The target is a HEPN domain-containing protein.

Target sequence: MDKDEWFKQADYDMDTAEFMFSGERYFYSVFMCHLSIEKALKGLYIRKFKDAPPKTHNLLYLLEFIDLELTEDTYDFVFTLNRVSVLTRYPDDLQKMLEDYNKEKTNEILGKGKELLKWLKSK

Starting nanobody, numbered sequentially along its chain: QWQLVESGGGLVQAGGSLRLSCTASGFTVSSHDTGWYRQTAGNEREWVAFISDDGYTTYADSVKGRFTISRDNAKNTVYLQMNSLKPEDTAVYYCAAFDASIFQLSWGQGTPVTVSS

Every structure and every effect on binding here is computed, not measured, and reflects how a prediction model judges the interface.

The first trial makes two substitutions in the nanobody, D54E in CDR2 and F103L in CDR3. Asp54 has no steady contact with the target, while Phe103 rests against the target's helical residues Phe31 and Met32. Compared with the starting design, the variant is predicted to bind far better and becomes the baseline, the design on which further substitutions are made. Leu103 keeps only the Met32 contact, and Glu54 finds no steady partner. A smaller hydrophobic side chain may fit this helix more comfortably, but neither substitution can be credited alone.

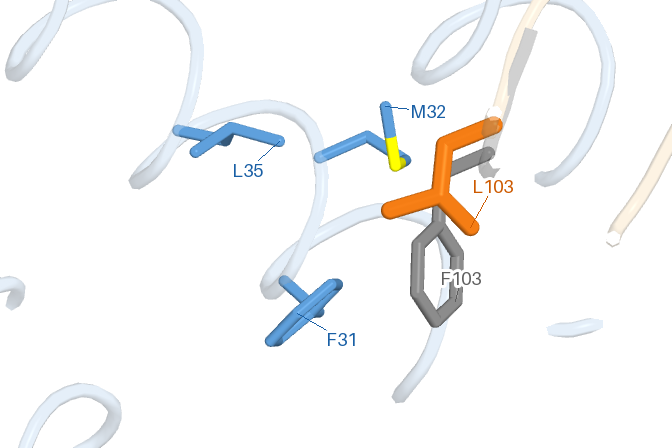
F103L beside target Phe31, Met32 and Leu35, with the old side chain in gray, the new one in orange and target residues in blue. In every panel, a dashed line is a polar contact in that particular model; some don't hold up in repeat predictions, and the text doesn't count them.

Trial 2 tests Y56H in CDR2, where Tyr56 both hydrogen-bonds to and lies against target Glu24. Binding is expected to increase, so His56 joins the baseline. Histidine keeps the hydrogen bond without the packing, which suggests that a compact polar ring suits this acidic loop residue better than a bulkier one.

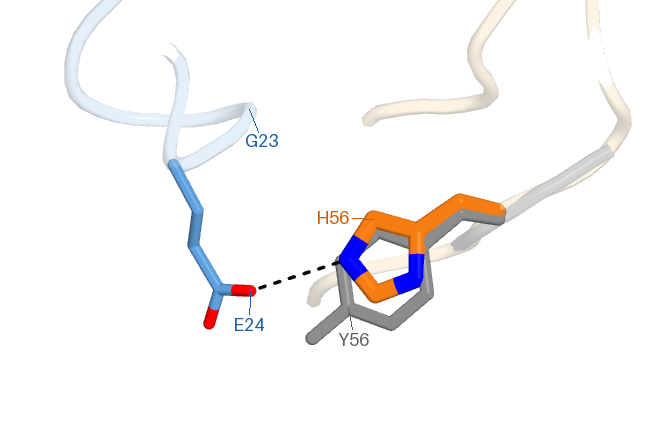
Y56H beside target Gly23 and Glu24.

Trial 3 makes T58N in CDR2. Thr58 hydrogen-bonds to the backbone of target Ser22 and leans on target Glu24. The result is a predicted decline in binding, and threonine stays. Asn58 preserves the hydrogen bond but loses the Glu24 contact, perhaps because it lacks threonine's branched shape and methyl group.

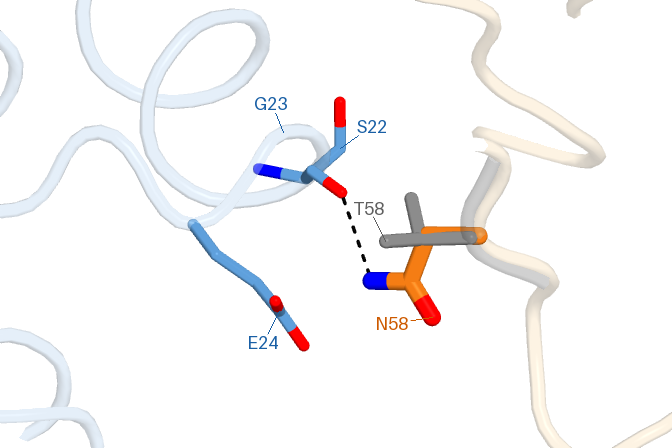
T58N with target Ser22, Gly23 and Glu24.

Trial 4 combines D33I, S52W and Q104L, one in each CDR. Asp33 contacts target Phe19 and forms a salt bridge with target Arg25, which Ser52 only grazes. Gln104 hydrogen-bonds to target Gln9 and sits against target Tyr12. Predicted affinity is severely compromised, and the baseline stands. The variant cannot be placed reliably on the target, so its contacts are unknown. Lost polar interactions and tryptophan's bulk are both plausible causes.

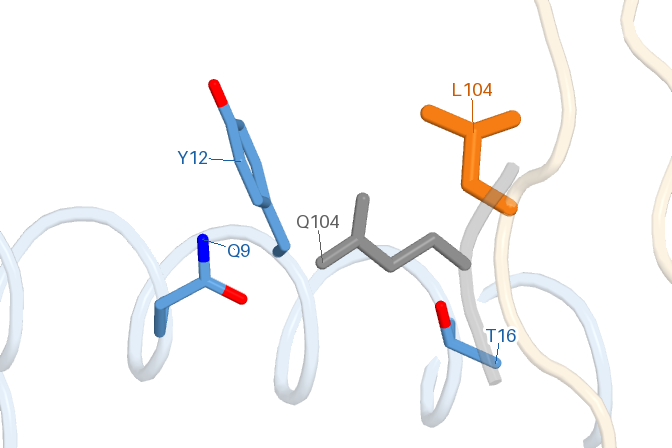
Q104L laid onto the earlier design's pose, near target Gln9, Tyr12 and Thr16.

Trial 5 introduces F98W in CDR3, where Phe98 nestles against target Thr16, Phe19 and Met20. The modelled interaction loses a great deal of strength, and the substitution is dropped. Trp98 keeps those partners and also reaches target Tyr28, but the binder's Leu103 loses its contact with target Met32. The larger ring may displace the rest of CDR3, so an added contact need not be a gain.

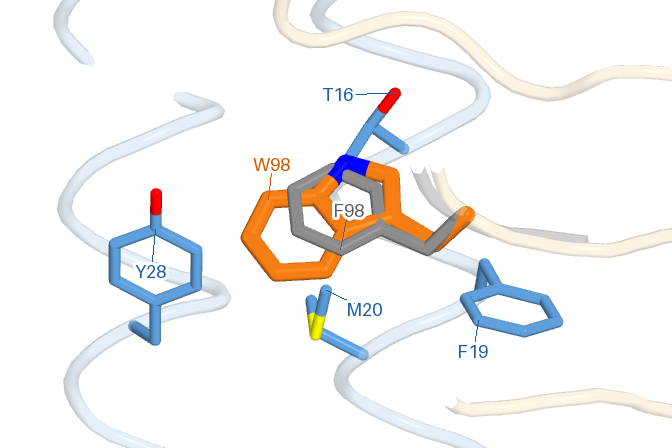
F98W among target Thr16, Phe19, Met20 and Tyr28.

Trial 6 pairs G35A in CDR1 with L105D in CDR3. Gly35 just brushes target Phe19, while Leu105 packs against it. Predicted binding is judged far worse than the baseline's, and neither is kept. No dependable pose emerges. Placing a charge against an aromatic ring is probably costly, although alanine's added methyl could also crowd the site.

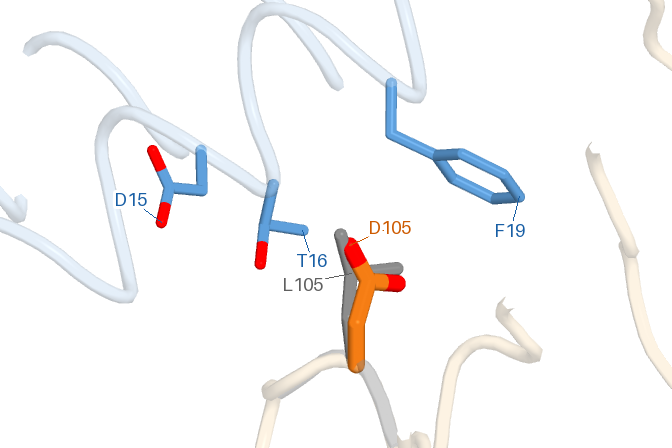
L105D laid onto the earlier design's pose, near target Asp15, Thr16 and Phe19.

Trial 7 makes D33L, F50D and F98I. All three original residues touch target Phe19. Asp33 also pairs with target Arg25, Phe50 in CDR2 meets target Gly23, and Phe98 meets target Thr16 and Met20. Binding is expected to fall sharply, leaving the baseline unchanged. The model finds no convincing arrangement, plausibly because the salt bridge and two rings around Phe19 disappear together.

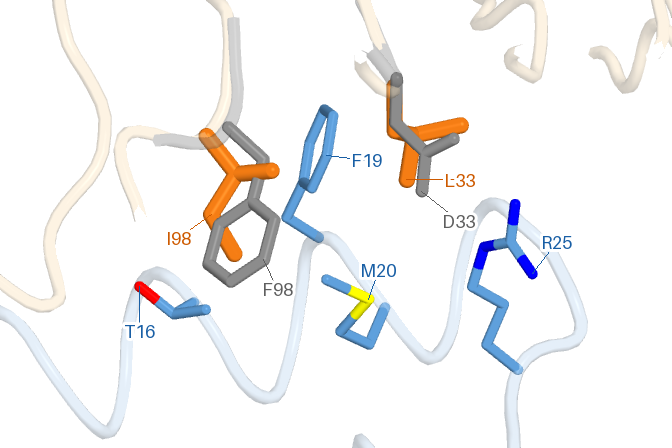
F98I and D33L laid onto the earlier design's pose, with target Thr16, Phe19, Met20 and Arg25.

Trial 8 tests Q104R, replacing the glutamine that hydrogen-bonds to target Gln9 and rests on target Tyr12. This brings no appreciable shift in predicted binding, and Gln104 stays. Arg104 retains the Tyr12 contact without the hydrogen bond, suggesting that the bond is dispensable when a long side chain still lies against the ring.

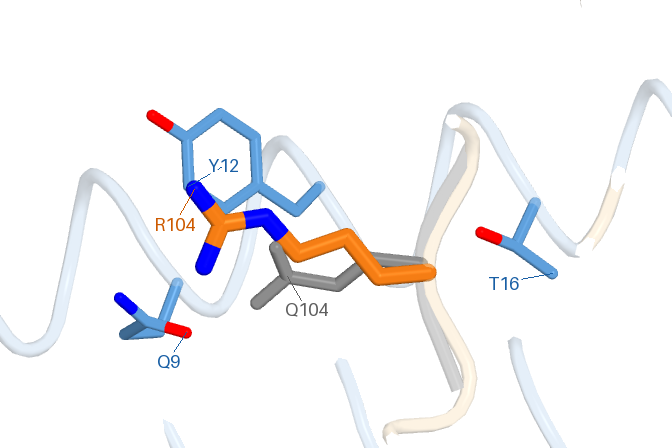
Q104R beside target Gln9, Tyr12 and Thr16.

Trial 9 makes D33V alone, at the aspartate that touches target Phe19 and pairs with target Arg25. Computed affinity is heavily reduced, so the baseline is retained. There is no trustworthy pose to inspect, but this trial isolates position 33. Valine is similar in size to aspartate yet uncharged, which points to the salt bridge as the likely loss.

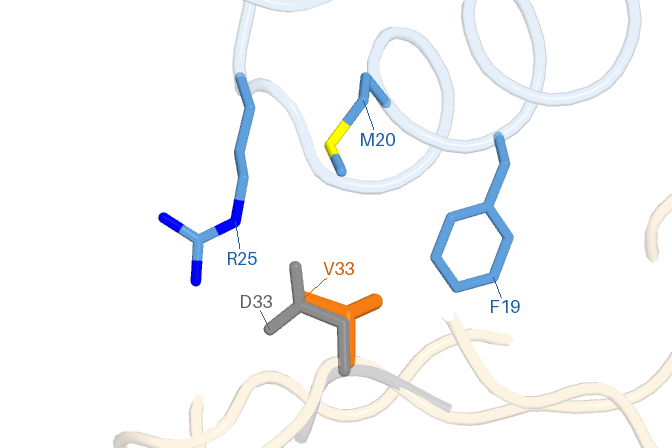
D33V laid onto the earlier design's pose, near target Phe19, Met20 and Arg25.

Trial 10 combines D33N, F98N and L105H. The original residues all contact target Phe19, with Asp33 also bridging to target Arg25 and Phe98 touching target Thr16 and Met20. The predicted interaction is much weaker, and the variant is set aside. Its placement is uncertain. Neutralizing the aspartate while making two hydrophobic residues polar may undermine both charge pairing and packing.

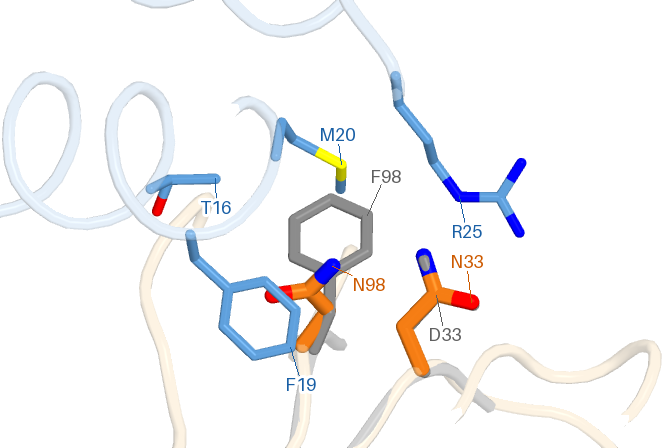
F98N and D33N laid onto the earlier design's pose, with target Thr16, Phe19, Met20 and Arg25.

Trial 11 brings together D33Y and T58R. Asp33 engages target Phe19 and Arg25, and Thr58 engages the target's Ser22 backbone and Glu24. Set against the baseline, the variant is predicted to bind far worse and is discarded. Its contacts cannot be assigned with confidence. Removing a negative charge and adding a positive one may be unfavorable near the loop carrying Arg25, as may the extra bulk.

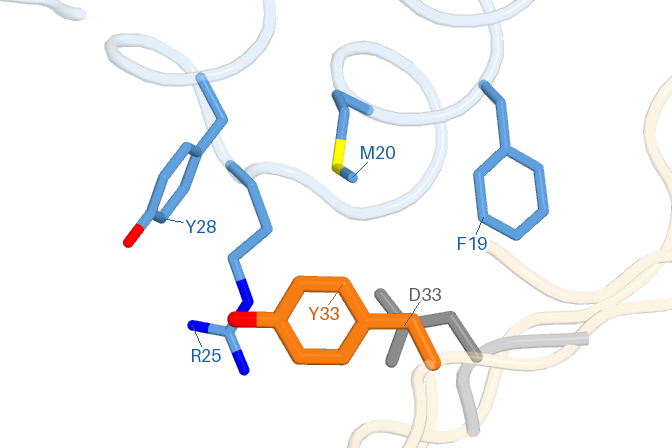
D33Y with target Phe19, Met20, Arg25 and Tyr28.

Trial 12 makes H56Y and D99N. His56 hydrogen-bonds to target Glu24, while Asp99 in CDR3 has no steady target partner. Binding is expected to decrease, so neither carries forward. Tyr56 keeps the hydrogen bond and regains its packing against Glu24, and Asn99 makes no lasting contact. This agrees with the preference for histidine in trial 2, though D99N may contribute.

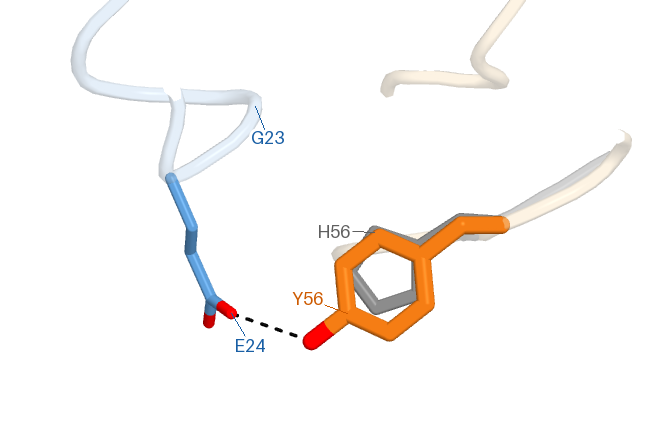
H56Y beside target Gly23 and Glu24.

Trial 13 introduces F50L, S52G and F98M. Phe50 lies against target Phe19 and Gly23, Ser52 skims target Arg25, and Phe98 covers target Thr16, Phe19 and Met20. What follows is a steep decline in predicted binding, and the baseline holds. No reliable pose is found. Leucine and methionine are still hydrophobic, so flat ring shape may matter around Phe19, although the three effects cannot be separated.

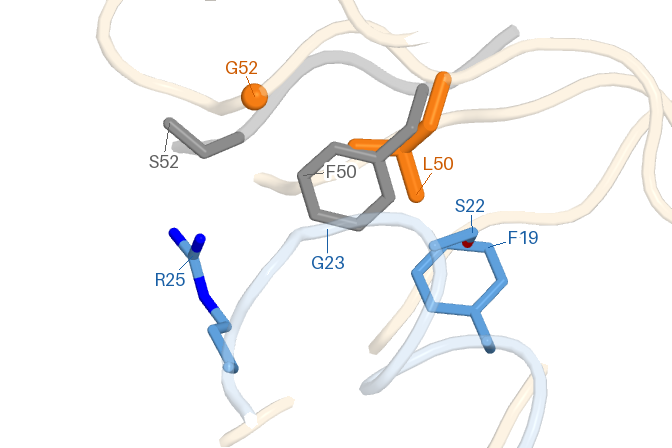
F50L and S52G with target Phe19, Ser22, Gly23 and Arg25.

Trial 14 combines T34M, S52G and F98H. Thr34 in CDR1 and Ser52 lightly touch target Phe19 and Arg25 respectively, while Phe98 contacts target Thr16, Phe19 and Met20. Predicted affinity improves, and all three enter the baseline. Met34 and Gly52 remain marginal contacts, and His98 keeps Phe19 and Met20 but releases Thr16. Elsewhere in the binder, Asp33 now packs against Arg25, and Glu54 gains a salt bridge to it. Glycine may let these acidic residues close around the arginine while histidine preserves a flat ring, but no substitution is isolated. S52G is evidently tolerated here, which shifts suspicion in trial 13 toward F50L or F98M.

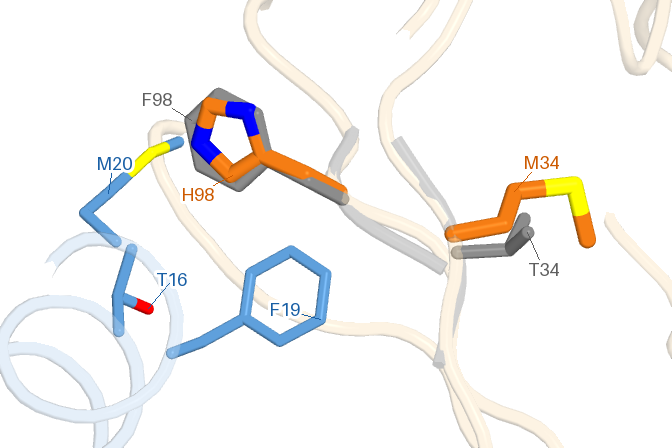
F98H and T34M beside target Thr16, Phe19 and Met20.

Trial 15 makes G35V, G52E and Q104N. Gly35 grazes target Phe19, Gly52 grazes target Arg25, and Gln104 contacts target Gln9 and Tyr12. The modelled interaction weakens greatly, and none is adopted. Without a credible pose, the cause is uncertain. The glycine sites may lack room for these side chains, and asparagine may be too short to reach glutamine's partners.

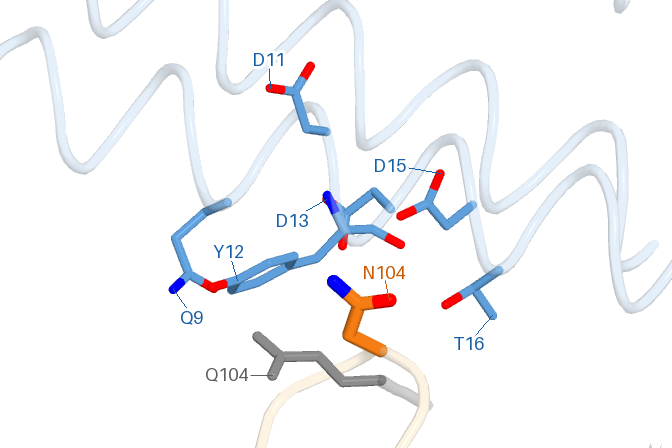
Q104N laid onto the earlier design's pose, near target residues including Gln9, Tyr12 and Thr16.

Trial 16 tests D33W. Asp33 now packs against target Phe19 and Arg25 and holds its salt bridge to the latter. The variant's computed binding is far worse than the baseline's, so aspartate remains. No clear pose results. Since small valine and large tryptophan each fare badly alone, the missing negative charge is the simplest shared explanation.

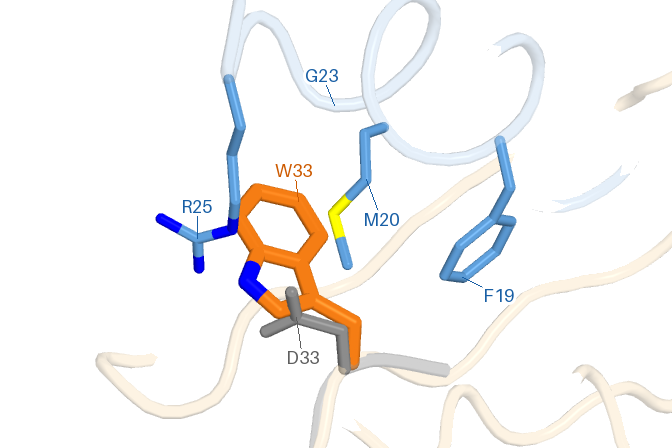
D33W laid onto the earlier design's pose, with target Phe19, Met20, Gly23 and Arg25.

Trial 17 combines G35D, F50L and E54R. Gly35 brushes target Phe19, Phe50 rests on target Phe19 and Gly23, and Glu54 pairs with target Arg25. Binding is expected to drop steeply, and the baseline is kept. The complex cannot be modelled confidently. Arg54 could repel Arg25, while a new charge and a lost ring could both disturb the packing around Phe19.

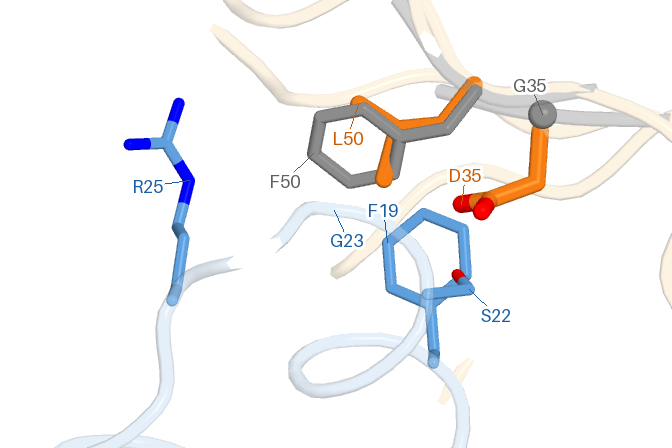
F50L and G35D laid onto the earlier design's pose, with target Phe19, Ser22, Gly23 and Arg25.

The best design overall comes from trial 14 and carries T34M, S52G, D54E, Y56H, F98H and F103L. Its interface is confidently modelled, and it is predicted to bind far better than the starting nanobody.

Final sequence: QWQLVESGGGLVQAGGSLRLSCTASGFTVSSHDMGWYRQTAGNEREWVAFIGDEGHTTYADSVKGRFTISRDNAKNTVYLQMNSLKPEDTAVYYCAAHDASILQLSWGQGTPVTVSS

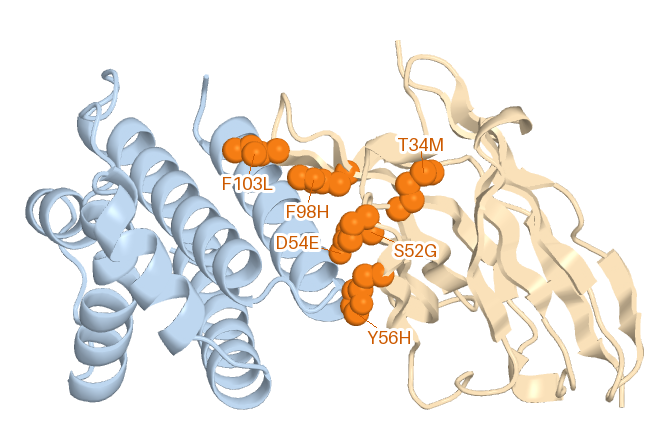
The whole final complex, with the target in pale blue, the binder in pale orange and side chains that differ from the start as orange spheres.

The predictions favor a binder that surrounds the target's Phe19 with rings and hydrophobic side chains and meets its Arg25 with negative charge. The binder's Tyr37, Phe50, His98 and Leu105 enclose the phenylalanine, while Asp33, Asp53 and Glu54 pair with the arginine. The evidence is strongest for Asp33. Along the target's Ser22 to Glu24 stretch, the binder's Trp47, His56 and Thr58 supply hydrogen bonds, with histidine preferred over tyrosine at 56 and threonine over asparagine at 58. In CDR3, the favored design sets leucine at 103 against target Met32, and either glutamine or arginine at 104 can lie against target Tyr12.

The predictions argue against uncharged replacements for Asp33 and against enlarging position 98 to tryptophan. More tentatively, because these substitutions appear only in combinations, they also disfavor removing the ring at 50 or 98, replacing Gly35, placing large side chains at 52, reversing the charge at 54, or making position 105 polar.